The target is metalloproteinase inhibitor 4: MPWSPLDALSWALVLRLLALLRPPGLGEACTCAPAHPQQHVCHSALVIRAKISSEKVVPASEDPTDTQKLIRYEIKQIKMFKGFEKAKDVQYVYTPFDSSLCGVKLETNSQKQYLLTGQILSDGKVFIHLCNYIEPWEDLSWVQRESLNHHYHQNCGCQITTCYAVPCTISAPNECLWTDWLLERKLYGYQAQHYVCMKHVDGICTWYRGHLHLRKEYVDIIQP

The starting binder is a nanobody (VHH): EVQLLESGGGEVQPGGSLRLSCAASGFTFGLSIMSWYRQAPGKQREWVSTIDISDDIAYAESVKGRFTISRDNAKNTLYLQMSSLRAEDTAVYYCAARSPAAGPWPDPREELYQYWGQGTLVTVKP

Computed backbone of the complex, before any changes:
């Protein structure tokens, strides 16, 4: 292949794309497939806003051949957005101790609040990992905070498809194309921050931009 | 070291039943997404069924209603109960494991599965 000044940049992009497509390694670095915040909410069993009180390292299982460990985070639940039927008041969340197994590090014993998404195991434990949607609450947009109450979970009948390259075209009427990676090179860009894939009465899904809350002083700036 | 060992394969008459087992060790079984795949002679390996860490289950259309996937986390064992077997079910059946991740459900892409068993042969006599 001919060498070019962009070969190093292209190679770095290929390596990043290969890392996104590589299967997660049981003992390798954690790799996540991109998902829009709405997909995370729809696919997660539990969605909560919480503070983290403390942590403790515990064995992952009683199996003597299993040397893996979990971090058990004690949480103070502030609000539950999804999961009421299986977990009314969550006291603990579990994550792998090893980052190579997608363990999540959360700041403990602080005022920092998190949005947590995760699964509920068959024994009732709440399990989270790095590939869930886990963000400091303060980093969420106003649209995201509002959509957590209703819009995300009410629109789980919509399909969101990640666009990695052109061409990227709708293949079903209930499909929205998620283009943040393609257009902005961001995992969570403008569509993740401000749009909901909304199902209409005819079964067609389209991107709906959530309403911006504008203060009076911002309205004066925008209008001449 | 991770090991996945399938067993329970064999010869069966059409309409018969078999139960496959996959014994797992070296990883946290209850925190892994587990799947069965199969490969018929001369064909590409195909996805059969997946069970996730919350026991949500998906099946390929070709086996829906005839196969049942299950897991016993206390025994670190994955199962596939096969019934109403047909000649086209003749294949080597593989157990596979992966870590949880966000993405489509089910996601049958083989490259997402880190660990694979050696396979067990199921032959449905013509």
């Amino acid at each position: 292949m001919p060498w070019s000044p962009l070969d190093a940049l292209s190679w770095a992009l290929v390596l990043r794309l290969l890392a996104l497509l590589r299967p997660p390694g049981l003992g390798e670095a954690c790799t996540c497939a991109p998902a829009h915040p709405q997909q995370h909410v729809c696919h997660s069993a539990l969605v909560i806003r919480a503070k983290i009180s403390s942590e403790k390292v515990v064995p992952a299982s009683e199996d003597p051949t299993d040397t893996q460990k979990l971090i058990r985070y004690e949480i103070k639940q502030i609000k539950m957005f999804k999961g009421f039927e299986k977990a009314k008041d969550v006291q603990y969340v579990y994550t792998p101790f090893d980052s190579s197994l997608c363990g999540v590090k959360l700041e403990t014993n602080s005022q920092k609040q998190y949005l947590l998404t995760g699964q509920i195991l068959s024994d009732g434990k709440v399990f989270i990992h790095l590939c869930n949607y886990i963000e400091p609450w303060e980093d969420l947009s106003w649209v995201q905070r509002e959509s957590l109450n209703h819009h995300y979970h009410q629109n789980c009948g919509c399909q969101i498809t990640t666009c990695y390259a052109v061409p990227c075209t709708i293949s079903a009427p209930n499909e929205c194309l998620w283009t943040d990676w393609l257009l902005e090179r961001k995992l969570y860009g403008y569509q993740a921050q401000h749009y909901v894939c909304m199902k209409h009465v005819d079964g067609i899904c389209t991107w709906y931009r959530g309403h911006l809350h504008l203060r009076k002083e911002y309205v004066d700036i925008i209008q001449p | 070291e991770v090991q996945l060992l399938e067993s329970g394969g064999g010869e069966v008459q059409p309409g018969g039943s078999l139960r496959l087992s996959c014994a797992a060790s070296g990883f946290t079984f209850g925190l892994s997404i587990m799947s069965w795949y199969r490969q018929a002679p001369g064909k590409q390996r195909e996805w059969v069924s997946t069970i996730d860490i919350s026991d949500d289950i998906a099946y390929a259309e070709s086996v829906k209603g005839r196969f049942t996937i299950s897991r016993d986390n206390a025994k670190n064992t994955l199962y596939l109960q096969m019934s109403s077997l047909r000649a086209e079910d003749t294949a080597v059946y593989y157990c596979a494991a992966r870590s949880p991740a966000a993405g489509p459900w089910p996601d049958p892409r083989e490259e997402l599965y880190q660990y694979w068993g050696q396979g067990t042969l199921v032959t449905v006599k013509p």

The site is built mainly from strands and loops. In the nanobody's first binding loop, CDR1, Thr28 rests against target Ala60 and hydrogen bonds to target Asp66 and Gln68, while Leu31 lies on a hydrophobic strand surface formed by target Leu70, Leu121 and Phe127. In CDR2, Ile53 packs against target Gln119, Leu121 and Phe127, and Ser54 hydrogen bonds to the backbone of target Ile120. Framework Asn76 hydrogen bonds to target Asp63, and Pro100 in CDR3 meets target His129.

Residues are numbered sequentially along each chain, without an antibody numbering scheme. All structures and binding outcomes here come from computation, not experiment. Each candidate mutates the best nanobody so far, called the parent sequence, and is compared with it.

## Candidate 1: positions 54 and 115

The mutations are Ser54 to Lys in CDR2 and Tyr115 to Thr in CDR3. Ser54 bonds to the backbone of target Ile120, whereas Tyr115 has no lasting target contact.

The candidate comes out behind in the prediction, and the parent sequence stays. No reliable bound structure emerges. A long, charged lysine may be a poor substitute for a short hydroxyl close to the target's backbone, but losing Tyr115 could also matter.

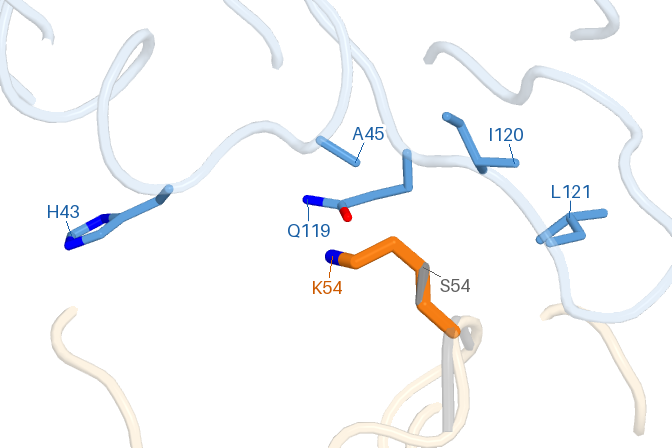
Ser54 to Lys is laid onto the parent's pose near target Gln119, Ile120 and Leu121, with the old side chain gray, the new one orange and target residues blue. Here and below, any dashes link polar atoms that lie close in one sampled model; the description keeps to bonds found in a majority of the models.

## Candidate 2: positions 55 and 111

Two acidic residues become hydrophobic: Asp55 to Leu in CDR2 and Glu111 to Trp in CDR3. Asp55 grazes target Ser122, and Glu111 makes no consistent contact.

The pair is predicted to weaken binding and is dropped. The nanobody cannot be placed with confidence, and the sparse original contacts do not explain the loss.

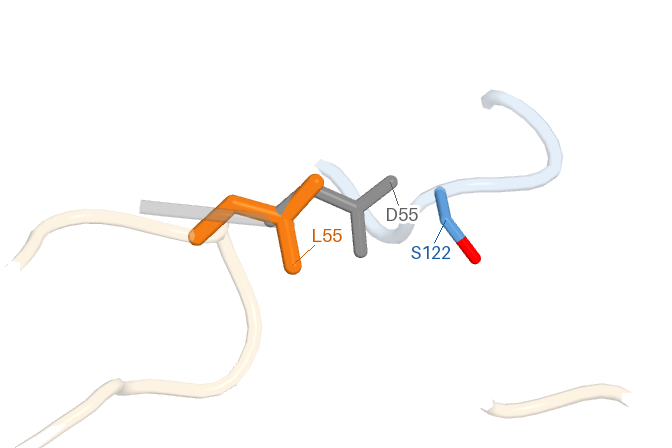
Asp55 to Leu is shown beside target Ser122.

## Candidate 3: position 102

The only mutation is Ala102 to Trp in CDR3. The alanine lightly contacts target Ala33, Ala35, His40 and Cys131.

This candidate underperforms in silico, so alanine remains. There is no dependable pose to inspect, but a methyl group already within reach of the target probably leaves too little room for an indole ring.

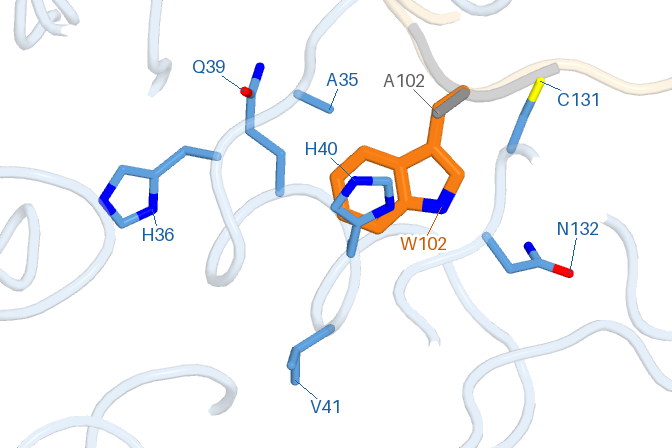
Ala102 to Trp is laid onto the parent's pose near target Ala35, His40 and Cys131.

## Candidate 4: positions 30 and 99

Gly30 to Tyr in CDR1 accompanies Ser99 to Asn in CDR3. Neither original residue holds a steady contact with the target.

The modelled interaction gets much stronger, and both mutations enter the parent sequence. Tyr30 packs against target Ala60 and Leu121 and hydrogen bonds to the Ala60 backbone. Asn99 only brushes target Ser100, Leu101 and Cys102. Tyrosine seems well suited here, since its ring can cover nonpolar surface while its hydroxyl can reach a backbone group. It is the likelier contributor, although the paired change cannot establish that.

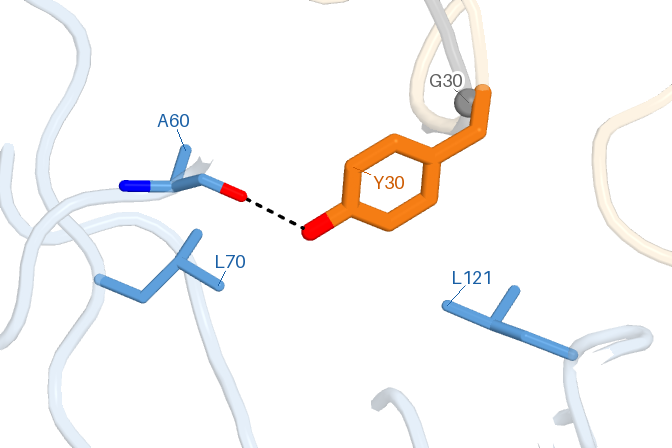
Gly30 to Tyr is shown with target Ala60, Leu70 and Leu121.

## Candidate 5: positions 30 and 114

Next come Tyr30 to Val and, in CDR3, Gln114 to Tyr. Tyr30 bridges target Ala60 and Leu121, while Gln114 has no regular partner on the target.

These mutations are predicted to diminish binding sharply, and neither is kept. The bound arrangement is uncertain. Valine lacks tyrosine's reach and hydroxyl, which plausibly costs the bridge, though the mutation at 114 may contribute.

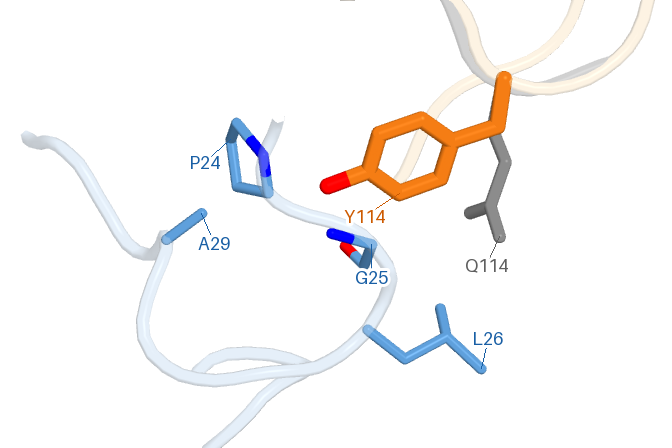
Gln114 to Tyr is laid onto the parent's pose near target Pro24, Gly25, Leu26 and Ala29.

## Candidate 6: position 101

This candidate changes Ala101 to Tyr in CDR3. In the parent sequence, the alanine nestles against target Cys102, His129 and Cys131.

The modelled interaction gets weaker, and Ala101 stays. Tyr101 still packs against target Cys102 but loses the other two partners. The ring probably cannot settle where the methyl group fits, so a larger side chain ends up packing less well.

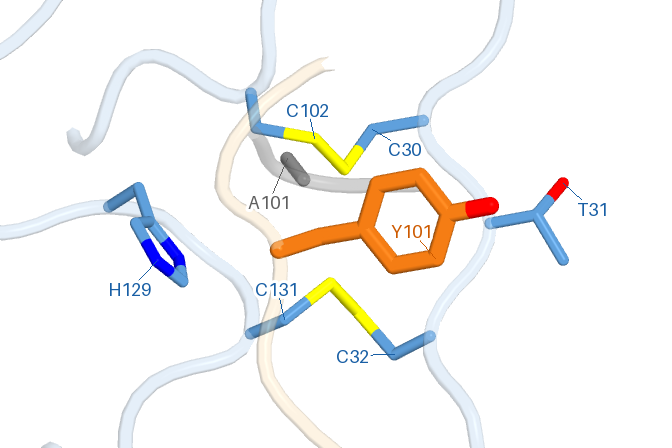
Ala101 to Tyr is shown with target Cys102, His129 and Cys131.

## Candidate 7: positions 30 and 31

Adjacent CDR1 residues change together, Tyr30 to Thr and Leu31 to Ser. Tyr30 engages target Ala60 and Leu121, and Leu31 covers target Leu70 and Phe127.

The candidate comes out far behind in the prediction and is set aside. It yields no trustworthy pose. Two short polar side chains would probably leave the target's hydrophobic patch poorly covered, but their separate effects are unknown.

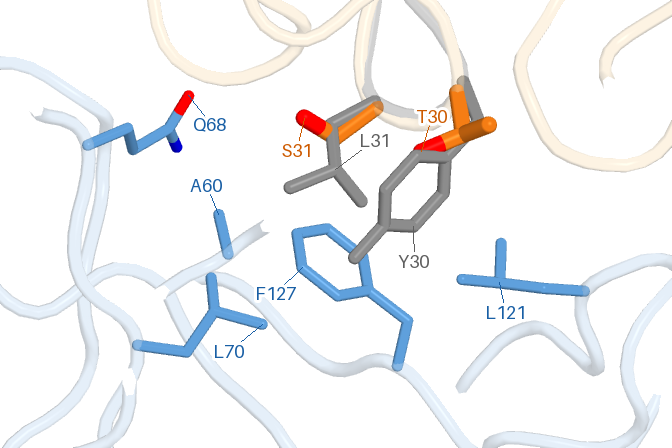
Tyr30 to Thr and Leu31 to Ser are laid onto the parent's pose near target Ala60, Leu70, Leu121 and Phe127.

## Candidate 8: positions 30 and 99

Tyr30 to Val is now paired with Asn99 to Ser, which restores the starting residue at 99. Tyr30 lies against target Ala60 and Leu121, while Asn99 skims the target loop from Ser100 to Cys102.

The combination underperforms badly in silico, leaving the parent sequence unchanged. Its contacts cannot be read reliably. Both Val30 candidates fall far behind with different companion mutations, which points to the loss of tyrosine without isolating it.

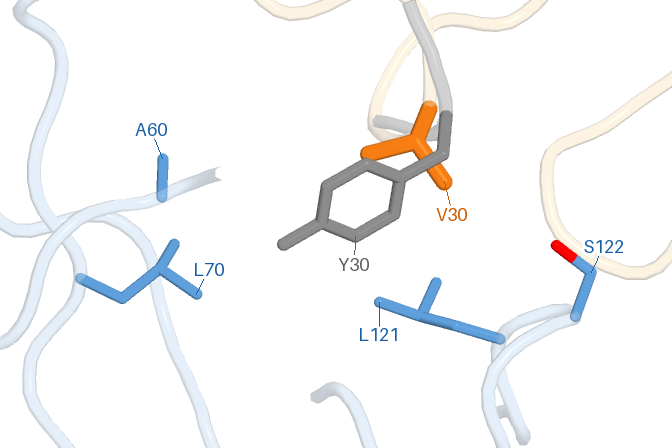
Tyr30 to Val is shown with target Ala60, Leu70, Leu121 and Ser122.

## Candidate 9: position 54

Ser54 to Gly removes a CDR2 side chain. In the current parent sequence, this serine makes only glancing contact with target Gln119 and Ile120.

Predicted binding is about the same, and serine is retained. The nanobody shifts its pose, with Gly54 just reaching target Lys86 and Ile120. The hydroxyl appears dispensable in this background. Taken with the lysine candidate, this suggests that small size may matter more here than a hydrogen bond.

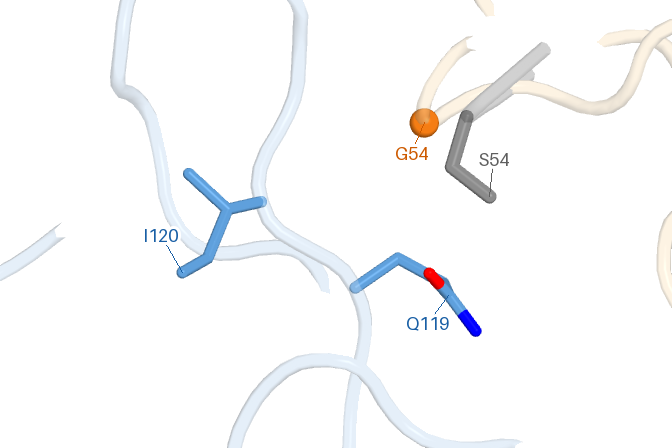
Ser54 to Gly is shown beside target Gln119 and Ile120.

## Candidate 10: positions 99 and 103

Both mutations lie in CDR3: Asn99 to Leu and Gly103 to His. Asn99 brushes target Ser100, Leu101 and Cys102, and Gly103 grazes target Ala33.

Together they are predicted to weaken binding greatly, so both are discarded. No clear binding mode is found. Histidine might crowd the target or disfavor a loop shape that glycine allows, and leucine removes a polar group. Either could be responsible.

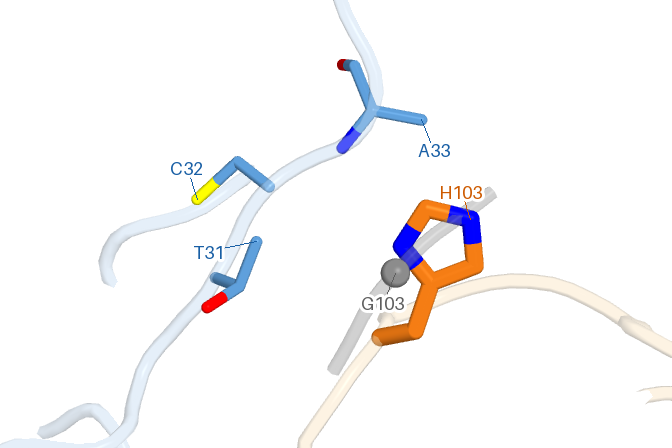
Gly103 to His is laid onto the parent's pose near target Thr31, Cys32 and Ala33.

## Candidate 11: position 32

The mutation is Ser32 to Tyr in CDR1, where the serine has no persistent target contact.

This candidate outperforms in silico and becomes the parent sequence. Tyr32 makes only slight contact with target Leu101, but elsewhere binder Ile53 gains a backbone-to-backbone hydrogen bond with target Ser122. The benefit may therefore be partly indirect, with the ring helping CDR2 sit better against the target.

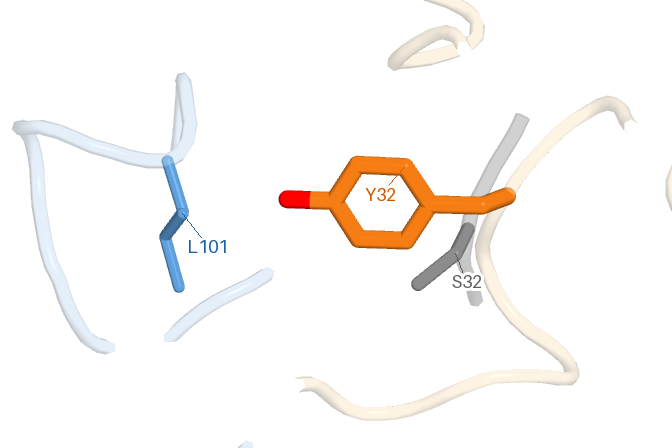
Ser32 to Tyr is shown beside target Leu101.

## Candidate 12: positions 33 and 106

Ile33 to Val in CDR1 is combined with Pro106 to Asp in CDR3. Neither original residue is in steady contact with the target.

The pair is predicted to boost binding, and both mutations are carried forward. The new residues make no steady target contact either, so contacts do not explain the gain. A change in loop shape or overall charge is possible.

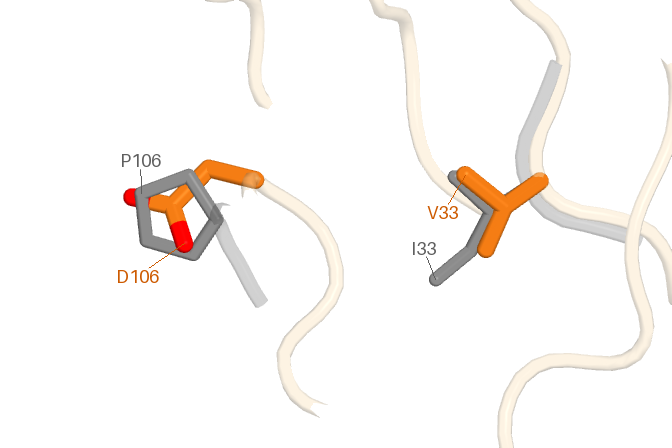
Ile33 to Val and Pro106 to Asp are shown, with no target residue close enough to draw.

## Candidate 13: positions 52 and 101

Here the mutations are Asp52 to Arg in CDR2 and Ala101 to Ser in CDR3. Asp52 lightly touches target Gln119, and Ala101 sits against target Cys102, His129 and Cys131.

The modelled interaction gets much weaker, and the parent sequence stands. Without a convincing pose, the cause is open. Arginine reverses a charge and adds bulk beside binder Ile53, while serine brings a hydroxyl into a spot that may prefer a nonpolar group.

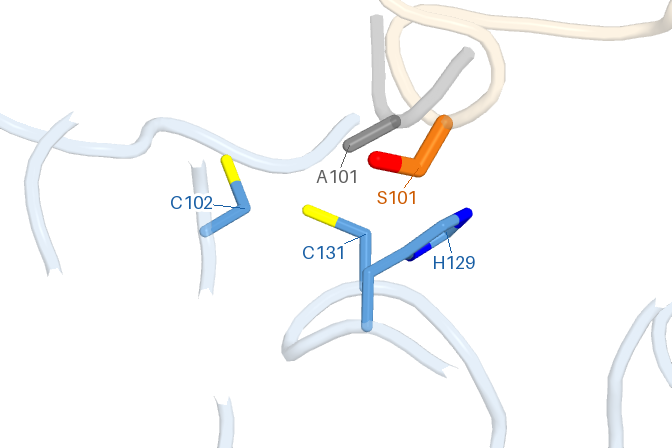
Ala101 to Ser is laid onto the parent's pose near target Cys102, His129 and Cys131.

## Candidate 14: positions 31 and 101

Two aromatic rings are introduced, through Leu31 to Tyr and Ala101 to Phe. Leu31 now rests on target Phe127, and Ala101 on target Cys102, His129 and Cys131.

In the prediction this candidate comes out far behind, and it is not retained. Its placement is unresolved. Crowding at binder position 101 would agree with the earlier tyrosine result, though the larger residue at 31 may also fit poorly.

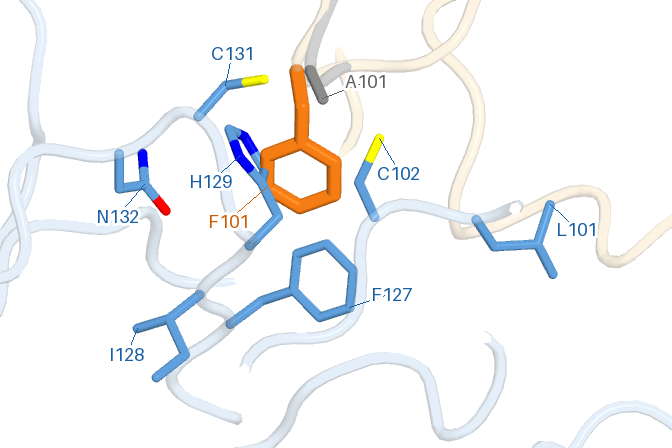
Ala101 to Phe is laid onto the parent's pose near target Cys102, Phe127, His129 and Cys131.

## Candidate 15: positions 30 and 53

Tyr30 to Leu comes with Ile53 to Glu. Tyr30 contacts target Ala60 and Leu121. Ile53 packs against target Gln119, Leu121 and Phe127 and shares a backbone hydrogen bond with target Ser122.

The mutations are predicted to diminish binding severely, and neither is adopted. No well-defined complex results. Leucine cannot supply tyrosine's hydroxyl, and glutamate would put a charge against hydrophobic surface, so both may disturb the packing around target Leu121.

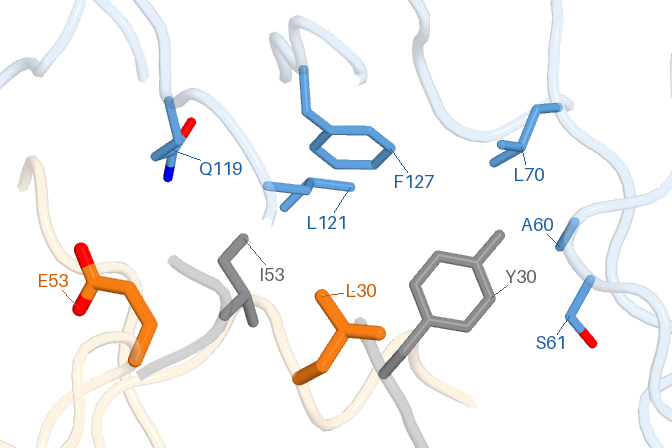
Ile53 to Glu and Tyr30 to Leu are laid onto the parent's pose near target Ala60, Gln119, Leu121 and Phe127.

## What the predictions favor

Candidate 12 is the best overall and comes out far ahead of the starting nanobody in the prediction. It carries Gly30 to Tyr, Ser32 to Tyr, Ile33 to Val, Ser99 to Asn and Pro106 to Asp, and its interface is modelled with confidence.

Its sequence is: EVQLLESGGGEVQPGGSLRLSCAASGFTFYLYVMSWYRQAPGKQREWVSTIDISDDIAYAESVKGRFTISRDNAKNTLYLQMSSLRAEDTAVYYCAARNPAAGPWDDPREELYQYWGQGTLVTVKP

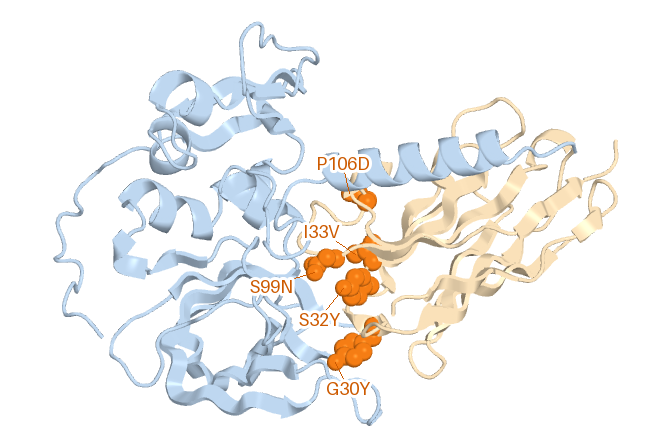
The whole final complex is shown with the target pale blue, the binder pale orange and side chains that differ from the start as orange spheres.

The predictions favor a binder that covers target Leu121 and Phe127 with hydrophobic side chains. Binder Leu31 and Ile53 supply aliphatic packing, and Tyr30 adds a ring and a hydrogen bond to the target's Ala60 backbone. Around this core, binder Thr28 bonds to target Asp66 and Gln68, and Ser54 to the target's Ile120 backbone, although glycine is tolerated at 54. In CDR3, compact residues are favored, with Pro100 against target His129 and Ala101 against target Cys102, His129 and Cys131. Binder Tyr32 and the Val33 and Asp106 pair improve predicted binding with little or no direct contact.

The clearest thing to avoid is aromatic bulk at binder positions 101 and 102. With less certainty, because the mutations come in pairs, the predictions also disfavor shorter side chains at 30, replacing Leu31, putting charge at 53 or 54, and enlarging Gly103.